The binder covers a mostly helical face of a Lactobacillaceae pyrimidine reductase, an enzyme of riboflavin biosynthesis. It is a 124-residue nanobody, and both chains are numbered sequentially, without an antibody numbering scheme. All structures and binding effects here come from computation, and none has been measured.

Target: MMENVYMNRAIAEAHKGSGLTYRNPQVGAVIVKNDRILAVGHHVGFGHAHAEVDAYKHVEHPEEVVGSTMYVTLEPCSHYGKTPPCAAQIVTWGVHEVYVAQQDPNPLVSGRGIAYLRAHGVTVHVGLETEAAQALNAAYNFFISRAVLW

Starting binder: DVQLVESGGGLVQPGGSLRLSCAYSGSISGPLIMDWYRQAPGKERELVAGITGIRGSRADSTNYADSVKGRFTISRDSAKNTVYLQMNSLKPEDTAVYYCNALRFDEDYSDEYWGQGTQVTVSS

Backbone model:
């Protein structure tokens, strides 16, 4: 019940991202502790912070994130690049539990963020509001899932 | 620049103990995850244990693979720039090359470092 409310809030936040493109998914995140939203965030756009980092930056008292629950519309990334991997950052913030609406549709990385979180002691639930989260990024999901066929 | 050097591996009988050390050089600041991985011949590298500096907390968080929980203990001595893996009640299945891994990052940047590995062989 409350989990659905928080995930739907994350989905609403995802819509605040800069113009929808099939190259960059819309992603939202909500951080909750003791049934109180600590912060919300979204992926601002190409080359900018992921939703999880954006949400974390909005927390007034970052120490409260220890033991919290995060709701995110798309699987946190676990690979290295120019931007730090979100799954590793979530671990260092002390998040206890993560709800993921949609596993990353990119077959090259799907499941890796979830596995990283679980391996580092984070409880991860997948599948909350999946259809609604998938609807955020229909073009992205179609494009990225088919890229490996060619 | 950070360098990781593992030591403490060797040959041990089943039921025995070893303590692995991972000494790191250089200045490591900000959030840090220190992991021990292992890789047996023909298998994928797997996470064994981790110790994480939690932002906003002085306490470290630790995690273990189910296969080693209760037998292995990870710890850190910041004064010596060293992470330890105490391995007790060793089994033949623990035979592998053990690698230390360090992850350091801030908002815009991350670096991952691997040691060269140390062999642990559990054999009667």
């Amino acid at each position: 019940m409350m989990e659905n409310v928080y995930m739907n809030r994350a989905i609403a936040e995802a819509h605040k991202g800069s113009g929808l493109t099939y190259r960059n998914p819309q992603v939202g995140a909500v951080i909750v502790k003791n049934d109180r939203i600590l912060a919300v965030g979204h992926h601002v756009g190409f080359g900018h912070a992921h939703a999880e980092v954006d949400a974390y930056k909005h927390v007034e008292h970052p120490e409260e994130v220890v033991g919290s629950t995060m709701y995110v519309t798309l699987e946190p990334c676990s690979h290295y690049g120019k931007t730090p991997p979100c799954a590793a950052q979530i671990v260092t913030w002390g998040v206890h539990e993560v709800y993921v609406a949609q596993q990353d549709p990119n077959p090259l990385v799907s499941g890796r963020g979830i596995a990283y979180l679980r391996a580092h002691g984070v409880t991860v639930h997948v599948g909350l509001e999946t259809e609604a989260a998938q609807a955020l990024n229909a073009a992205y999901n179609f494009f990225i899932s088919r890229a490996v066929l060619w | 620049d950070v360098q990781l050097v593992e030591s403490g591996g060797g040959l041990v009988q089943p039921g025995g103990s070893l303590r692995l050390s991972c000494a790191y050089s250089g200045s490591i600041s900000g959030p840090l995850i220190m992991d021990w991985y292992r890789q047996a011949p023909g298998k994928e590298r797997e996470l064994v244990a981790g110790i994480t500096g939690i932002r906003g907390s002085r306490a470290d968080s630790t995690n273990y693979a189910d296969s080693v929980k209760g037998r292995f203990t990870i710890s850190r001595d910041s004064a010596k720039n060293t992470v330890y893996l105490q391995m007790n009640s060793l089994k033949p299945e623990d035979t592998a090359v053990y690698y230390c891994n360090a992850l350091r990052f801030d908002e815009d940047y991350s670096d991952e470092y691997w040691g060269q590995g140390t062999q642990v062989t559990v054999s009667s």

At the start, CDR1 and CDR2 gather around the target's V91 and T92, while binder D35 and framework N63 meet target H120 and A119. CDR3 reaches target K57, Y80 and P84. Each round modifies the baseline, the best design so far.

## Round 1: L103V, E112R

In the L103V/E112R variant, the predicted bond with the target is far weaker than in the starting baseline. Binder L103 and E112 originally lie against target Y80, with E112 hydrogen-bonding to it. Shortening one and reversing the other's charge may disrupt this patch, but the variant has no reliable placement to inspect.

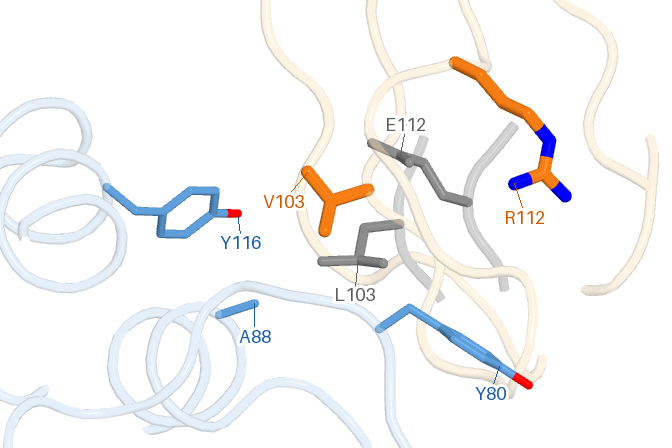
L103V and E112R near target Y80, A88 and Y116, with old side chains gray, new ones orange and target residues blue. Each close-up shows one of several predicted models, with close polar atoms joined by dashes; the text counts only contacts that most of the models share.

## Round 2: R55N, D106G

With R55N and D106G, the binder's modelled hold is much weaker. Binder N55 keeps the backbone hydrogen bond to target T92 but loses arginine's packing against target Y56 and W93. Position 106 only grazes target P84 either way, though glycine could loosen CDR3.

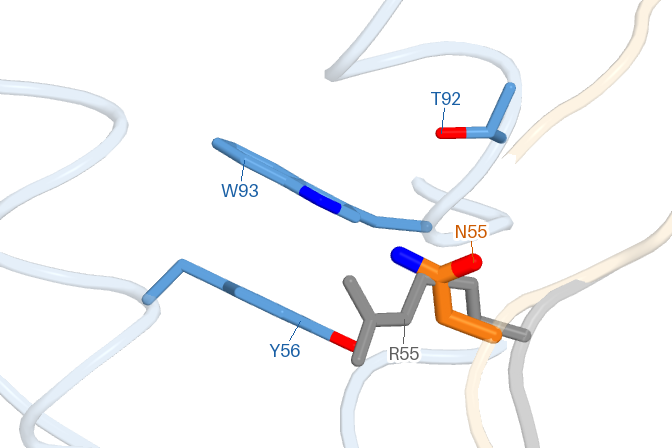
R55N beside target Y56, T92 and W93.

## Round 3: G56F, F105V

Predicted affinity improves after G56F and F105V. In CDR2, phenylalanine rests against target P62 and E63, where glycine only brushed E63. In CDR3, valine keeps target Q89 and T92 but gives up P84 and A88. The added ring surface plausibly helps, although the effects are not separated. Both replacements enter the baseline.

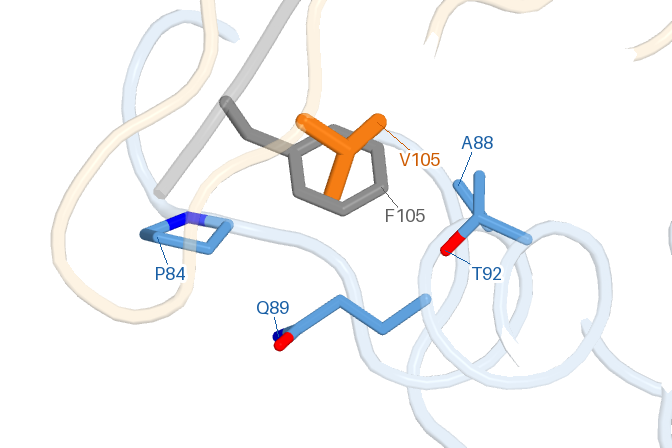
F105V beside target P84, A88, Q89 and T92.

## Round 4: F56Y, E107D

In the F56Y/E107D variant, the computed bond is about as strong as in the baseline. The binder's new tyrosine covers target P62 and E63 as phenylalanine does. The salt bridge to target K57 passes from binder 107 to D108, while D106 and D107 gain backbone hydrogen bonds to target Q89. Neither replacement is kept.

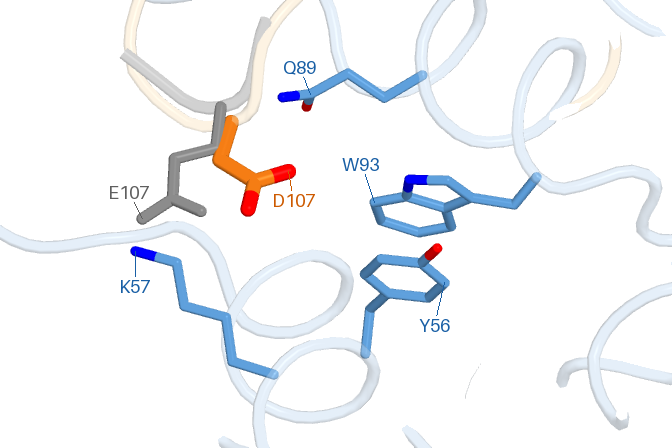
E107D beside target Y56, K57, Q89 and W93.

## Round 5: L32F, E107D, S110V

With L32F, E107D and S110V, the predicted hold is stronger. Binder V110 settles against target P85 and Q89, adding nonpolar contact where serine made little. F32, in CDR1, only skims target T92. The Q89 hydrogen bonds and D108 salt bridge of round 4 return, and D107 lies against target Y56.

Binder I33 gains target Y116, while I54 loses T92 and R55 loses W93. Valine's packing is a plausible contributor, but it is not tested alone. All three replacements join the baseline.

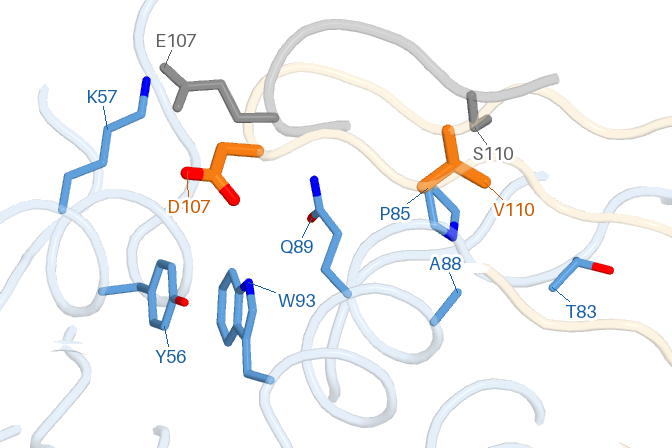
E107D and S110V among target Y56, K57, P85 and Q89.

## Round 6: T52V, G53K, L103Q

Computed affinity is essentially unchanged after T52V, G53K and L103Q. Binder V52 adds target V91 to its T92 contact, and K53 stays marginal. Q103 trades leucine's contact with target T83 for hydrogen bonds to Y80 and Y116. Binder N63 loses its bond to target A119, perhaps offsetting the gains. The baseline stands.

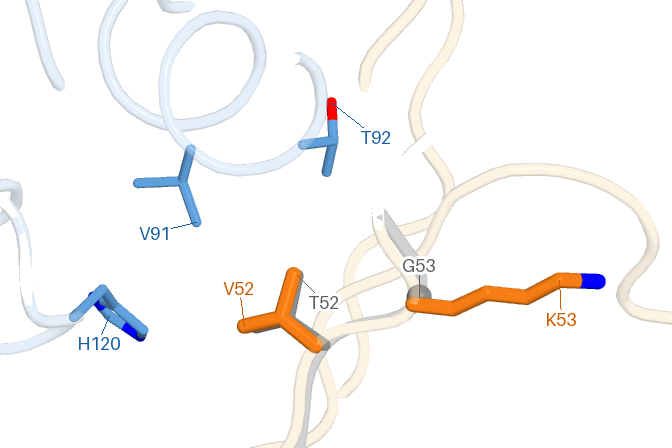
T52V and G53K near target V91, T92 and H120.

## Round 7: T52V, Y109D

In the T52V/Y109D variant, the predicted bond roughly matches the baseline's. Binder V52, similar in shape to threonine, again reaches target V91 and T92. Position 109 stays at the fringe near target Q89, which may explain why a charge is tolerated there. Neither is adopted.

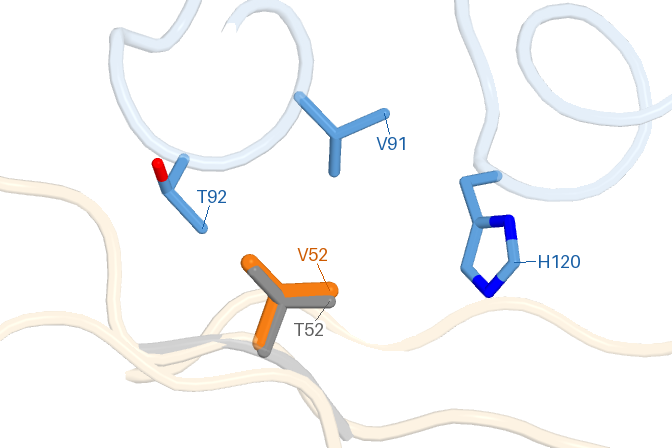
T52V beside target V91, T92 and H120.

## Round 8: P31S, G53N, F56P

With P31S, G53N and F56P, the modelled hold is weaker. Binder S31 still contacts target T92, and N53 remains peripheral. P56 adds target V66 and W93 to P62 and E63, but binder R55 loses a hydrogen bond to target Y56. Binder D107 shifts from target Y56 to K57, and V110 leaves Q89. Proline's constrained backbone may reshape CDR2 unfavorably.

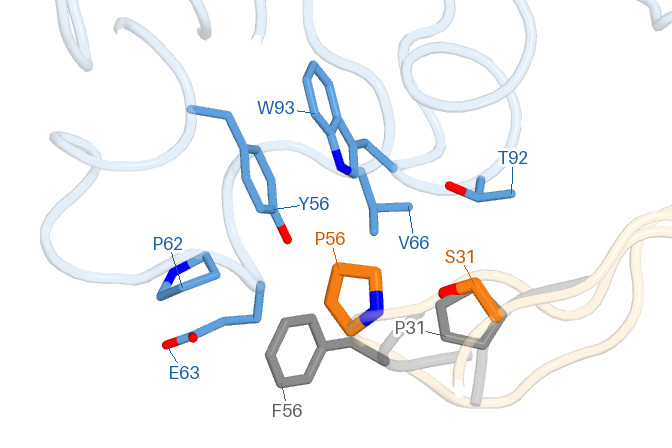
F56P and P31S with target P62, E63, V66, T92 and W93.

## Round 9: P31S, G53K

Predicted affinity stays about level after P31S and G53K. Binder S31 meets target T92 as proline does, and K53 hardly reaches it. This tolerance points to F56P or G53N as the likelier cause in round 8. The baseline is retained.

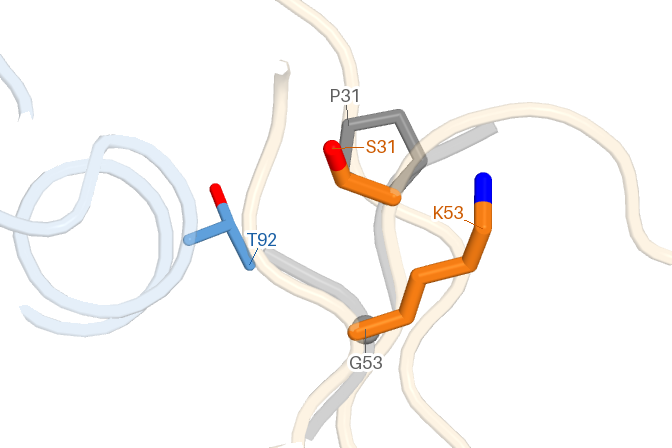
P31S and G53K beside target T92.

## Round 10: D35Y, R55D, Y109V

In the D35Y/R55D/Y109V variant, the computed bond is far weaker than in the baseline. No dependable arrangement emerges. In the baseline, binder D35 hydrogen-bonds to target H120 and R55 to target Y56, whereas Y109 is peripheral. A bulky ring at 35 or reversed charge at 55 could disrupt those bonds.

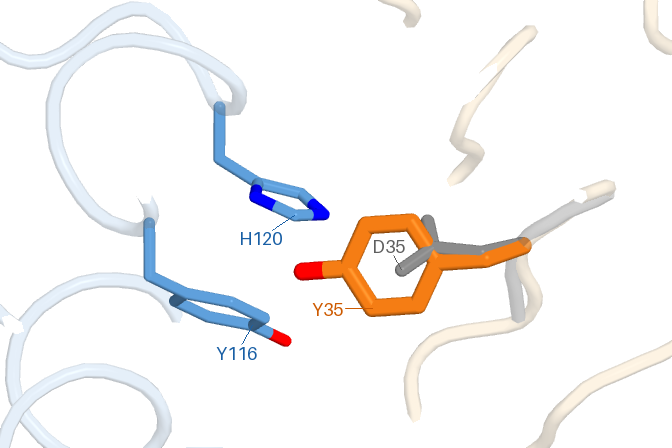
D35Y overlaid on the baseline pose, near target Y116 and H120.

## Round 11: D35L, D107H

With D35L and D107H, the predicted hold is much weaker. Leucine cannot reproduce binder D35's side-chain hydrogen bond to target H120, and histidine may disturb the fit of binder 107 against target Y56 and Q89. Both are inferences, since the variant's position is uncertain.

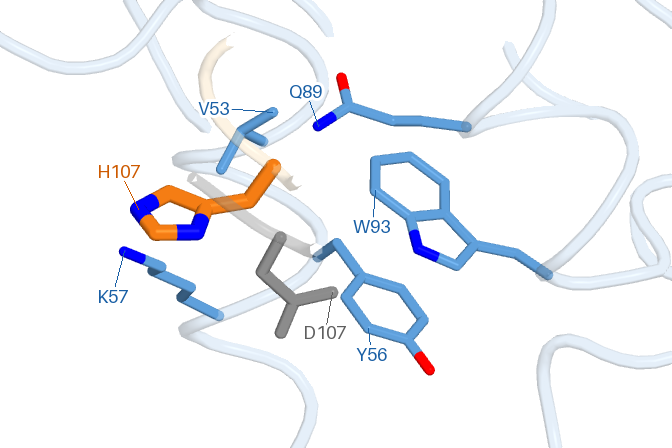
D107H overlaid on the baseline pose, near target Y56, K57 and Q89.

## Round 12: T52Y, R55F

Modelled affinity falls sharply after T52Y and R55F. Binder Y52 leaves target T92 for V91 and H120, hydrogen-bonding to the latter's backbone. F55 keeps the T92 backbone bond and lies against target T92 and W93, but loses the bond to target Y56. That loss, or crowding by the rings, may outweigh the new contacts.

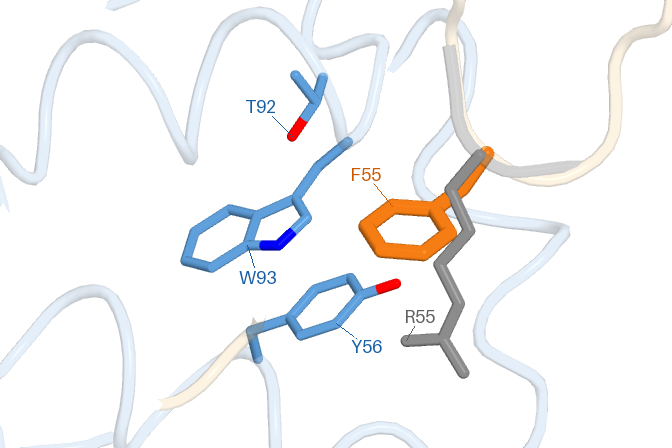
R55F beside target Y56, T92 and W93.

## Round 13: L103G, D106S, Y109D

In the L103G/D106S/Y109D variant, the predicted bond is far weaker than the baseline's. Binder G103 loses target T83, S106 keeps the backbone bond to target Q89, and D107 leaves target Y56. Since Y109D is tolerated in round 7, the missing side chain at 103 is a reasonable suspect, though D106S may contribute.

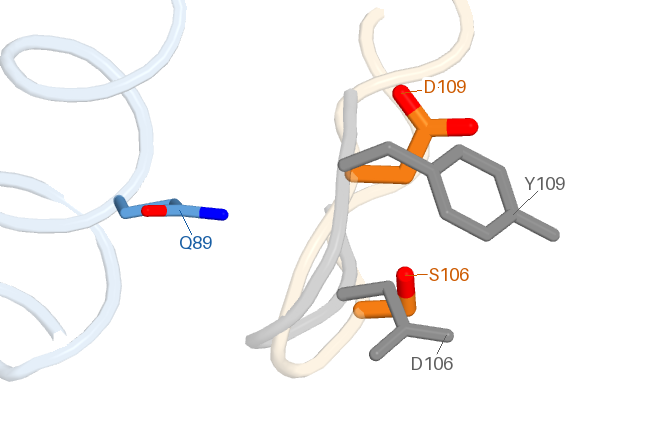
D106S and Y109D beside target Q89.

## Round 14: I33T, G53S, F56R

With I33T, G53S and F56R, the computed hold is much weaker. Binder I33 nestles among target A88, V91, T92 and Y116, while the smaller, polar threonine only grazes the last three. S53 stays marginal and R56 retains target P62 and E63, but binder R55 and D107 both lose target Y56. Poorer hydrophobic packing at 33 probably contributes.

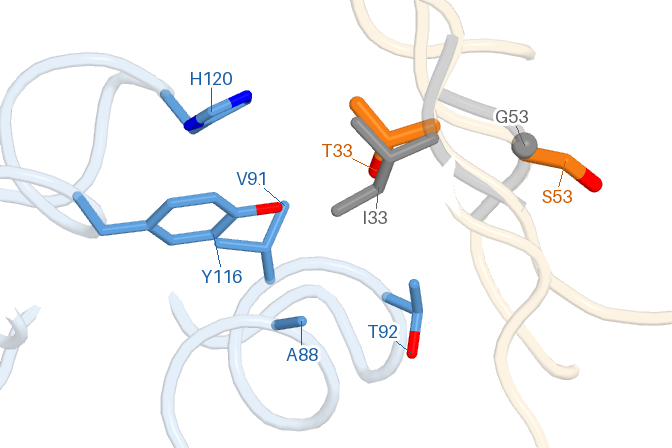
I33T and G53S near target A88, V91, T92 and Y116.

## Round 15: D35Q, F56G

Predicted affinity drops steeply after D35Q and F56G. Glycine removes the binder ring covering target P62 and E63. Glutamine can hydrogen-bond, but is longer than aspartate and uncharged, so it may suit target H120 poorly. There is no trustworthy pose to distinguish these explanations.

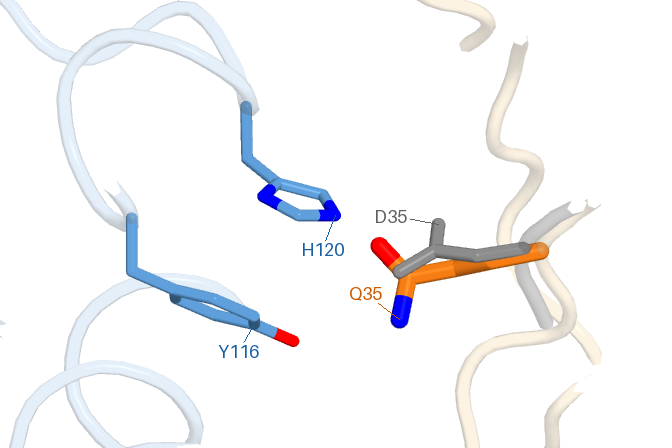
D35Q overlaid on the baseline pose, near target Y116 and H120.

## Round 16: P31K, I33F, L103P

In the P31K/I33F/L103P variant, the modelled bond is far weaker than in the baseline. The placement is unresolved. Phenylalanine may overfill binder I33's niche by target V91, proline may distort CDR3 near target T83, and lysine brings a charge toward target T92.

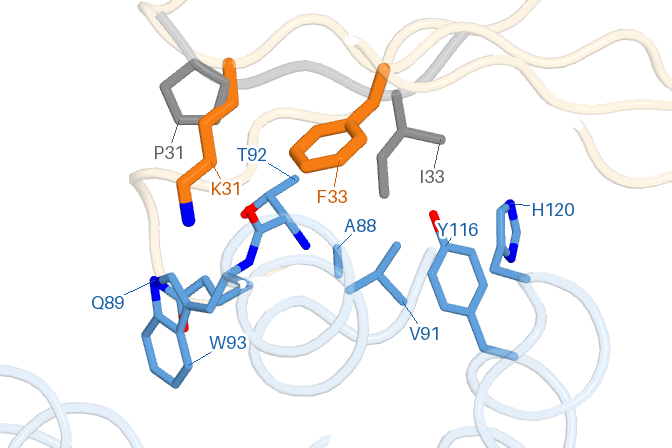
I33F and P31K overlaid on the baseline pose, near target V91, T92 and Y116.

## Round 17: D35Y, F56N, V105Y

With D35Y, F56N and V105Y, the predicted hold is much weaker. Again no credible placement results. The replacements alter the binder's partners for target H120, P62/E63 and Q89/T92. Every variant lacking D35 fares this badly, which suggests it matters, although it is never changed alone.

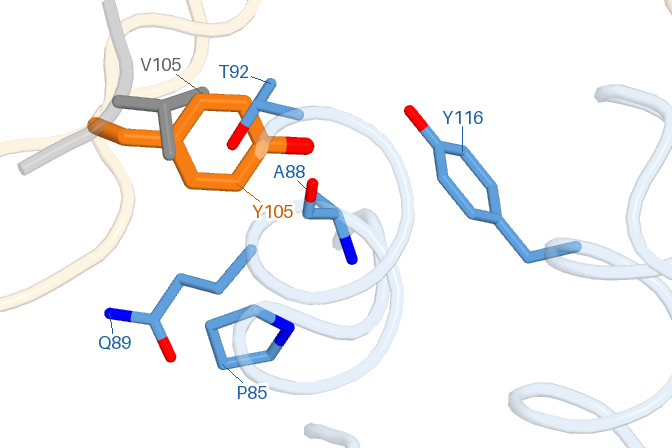
V105Y overlaid on the baseline pose, near target A88, Q89 and T92.

## What the target wants

The best design is the round 5 baseline, carrying L32F, G56F, F105V, E107D and S110V. Its interface is confidently modelled, and its predicted binding is far better than at the start.

Final binder: DVQLVESGGGLVQPGGSLRLSCAYSGSISGPFIMDWYRQAPGKERELVAGITGIRFSRADSTNYADSVKGRFTISRDSAKNTVYLQMNSLKPEDTAVYYCNALRVDDDYVDEYWGQGTQVTVSS

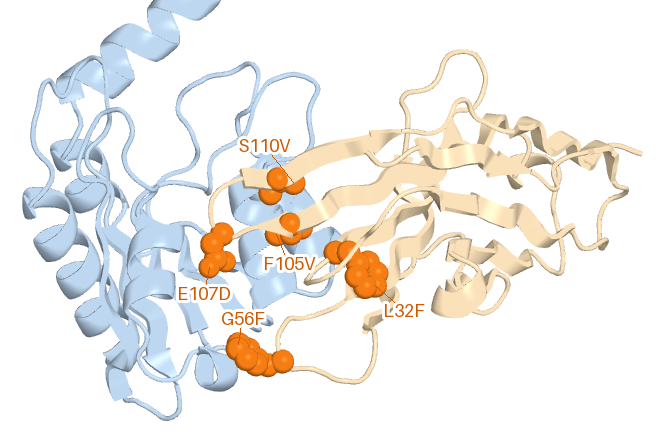
The final complex, with the target pale blue, the binder pale orange and side chains changed from the start as orange spheres.

The predictions favor a nonpolar core around target V91 and T92, with isoleucine at binder 33, compact threonine or valine at 52, and valine at 105. They also favor an aromatic ring at 56 over target P62 and E63, and valine at 110 against target P85 and Q89.

Around this core, the favored polar contacts are binder D35 to target H120, R55 to target Y56 and T92, and D108 to target K57, plus backbone bonds from 106 and 107 to target Q89. Binder 103 accepts leucine or glutamine, while 31, 53 and 109 tolerate some substitutions.

The predictions argue against replacing binder D35, R55 or I33, placing a large ring at 52, dropping the ring at 56, or putting glycine or proline at 103. These cautions all come from combined replacements, so each position's share remains an inference.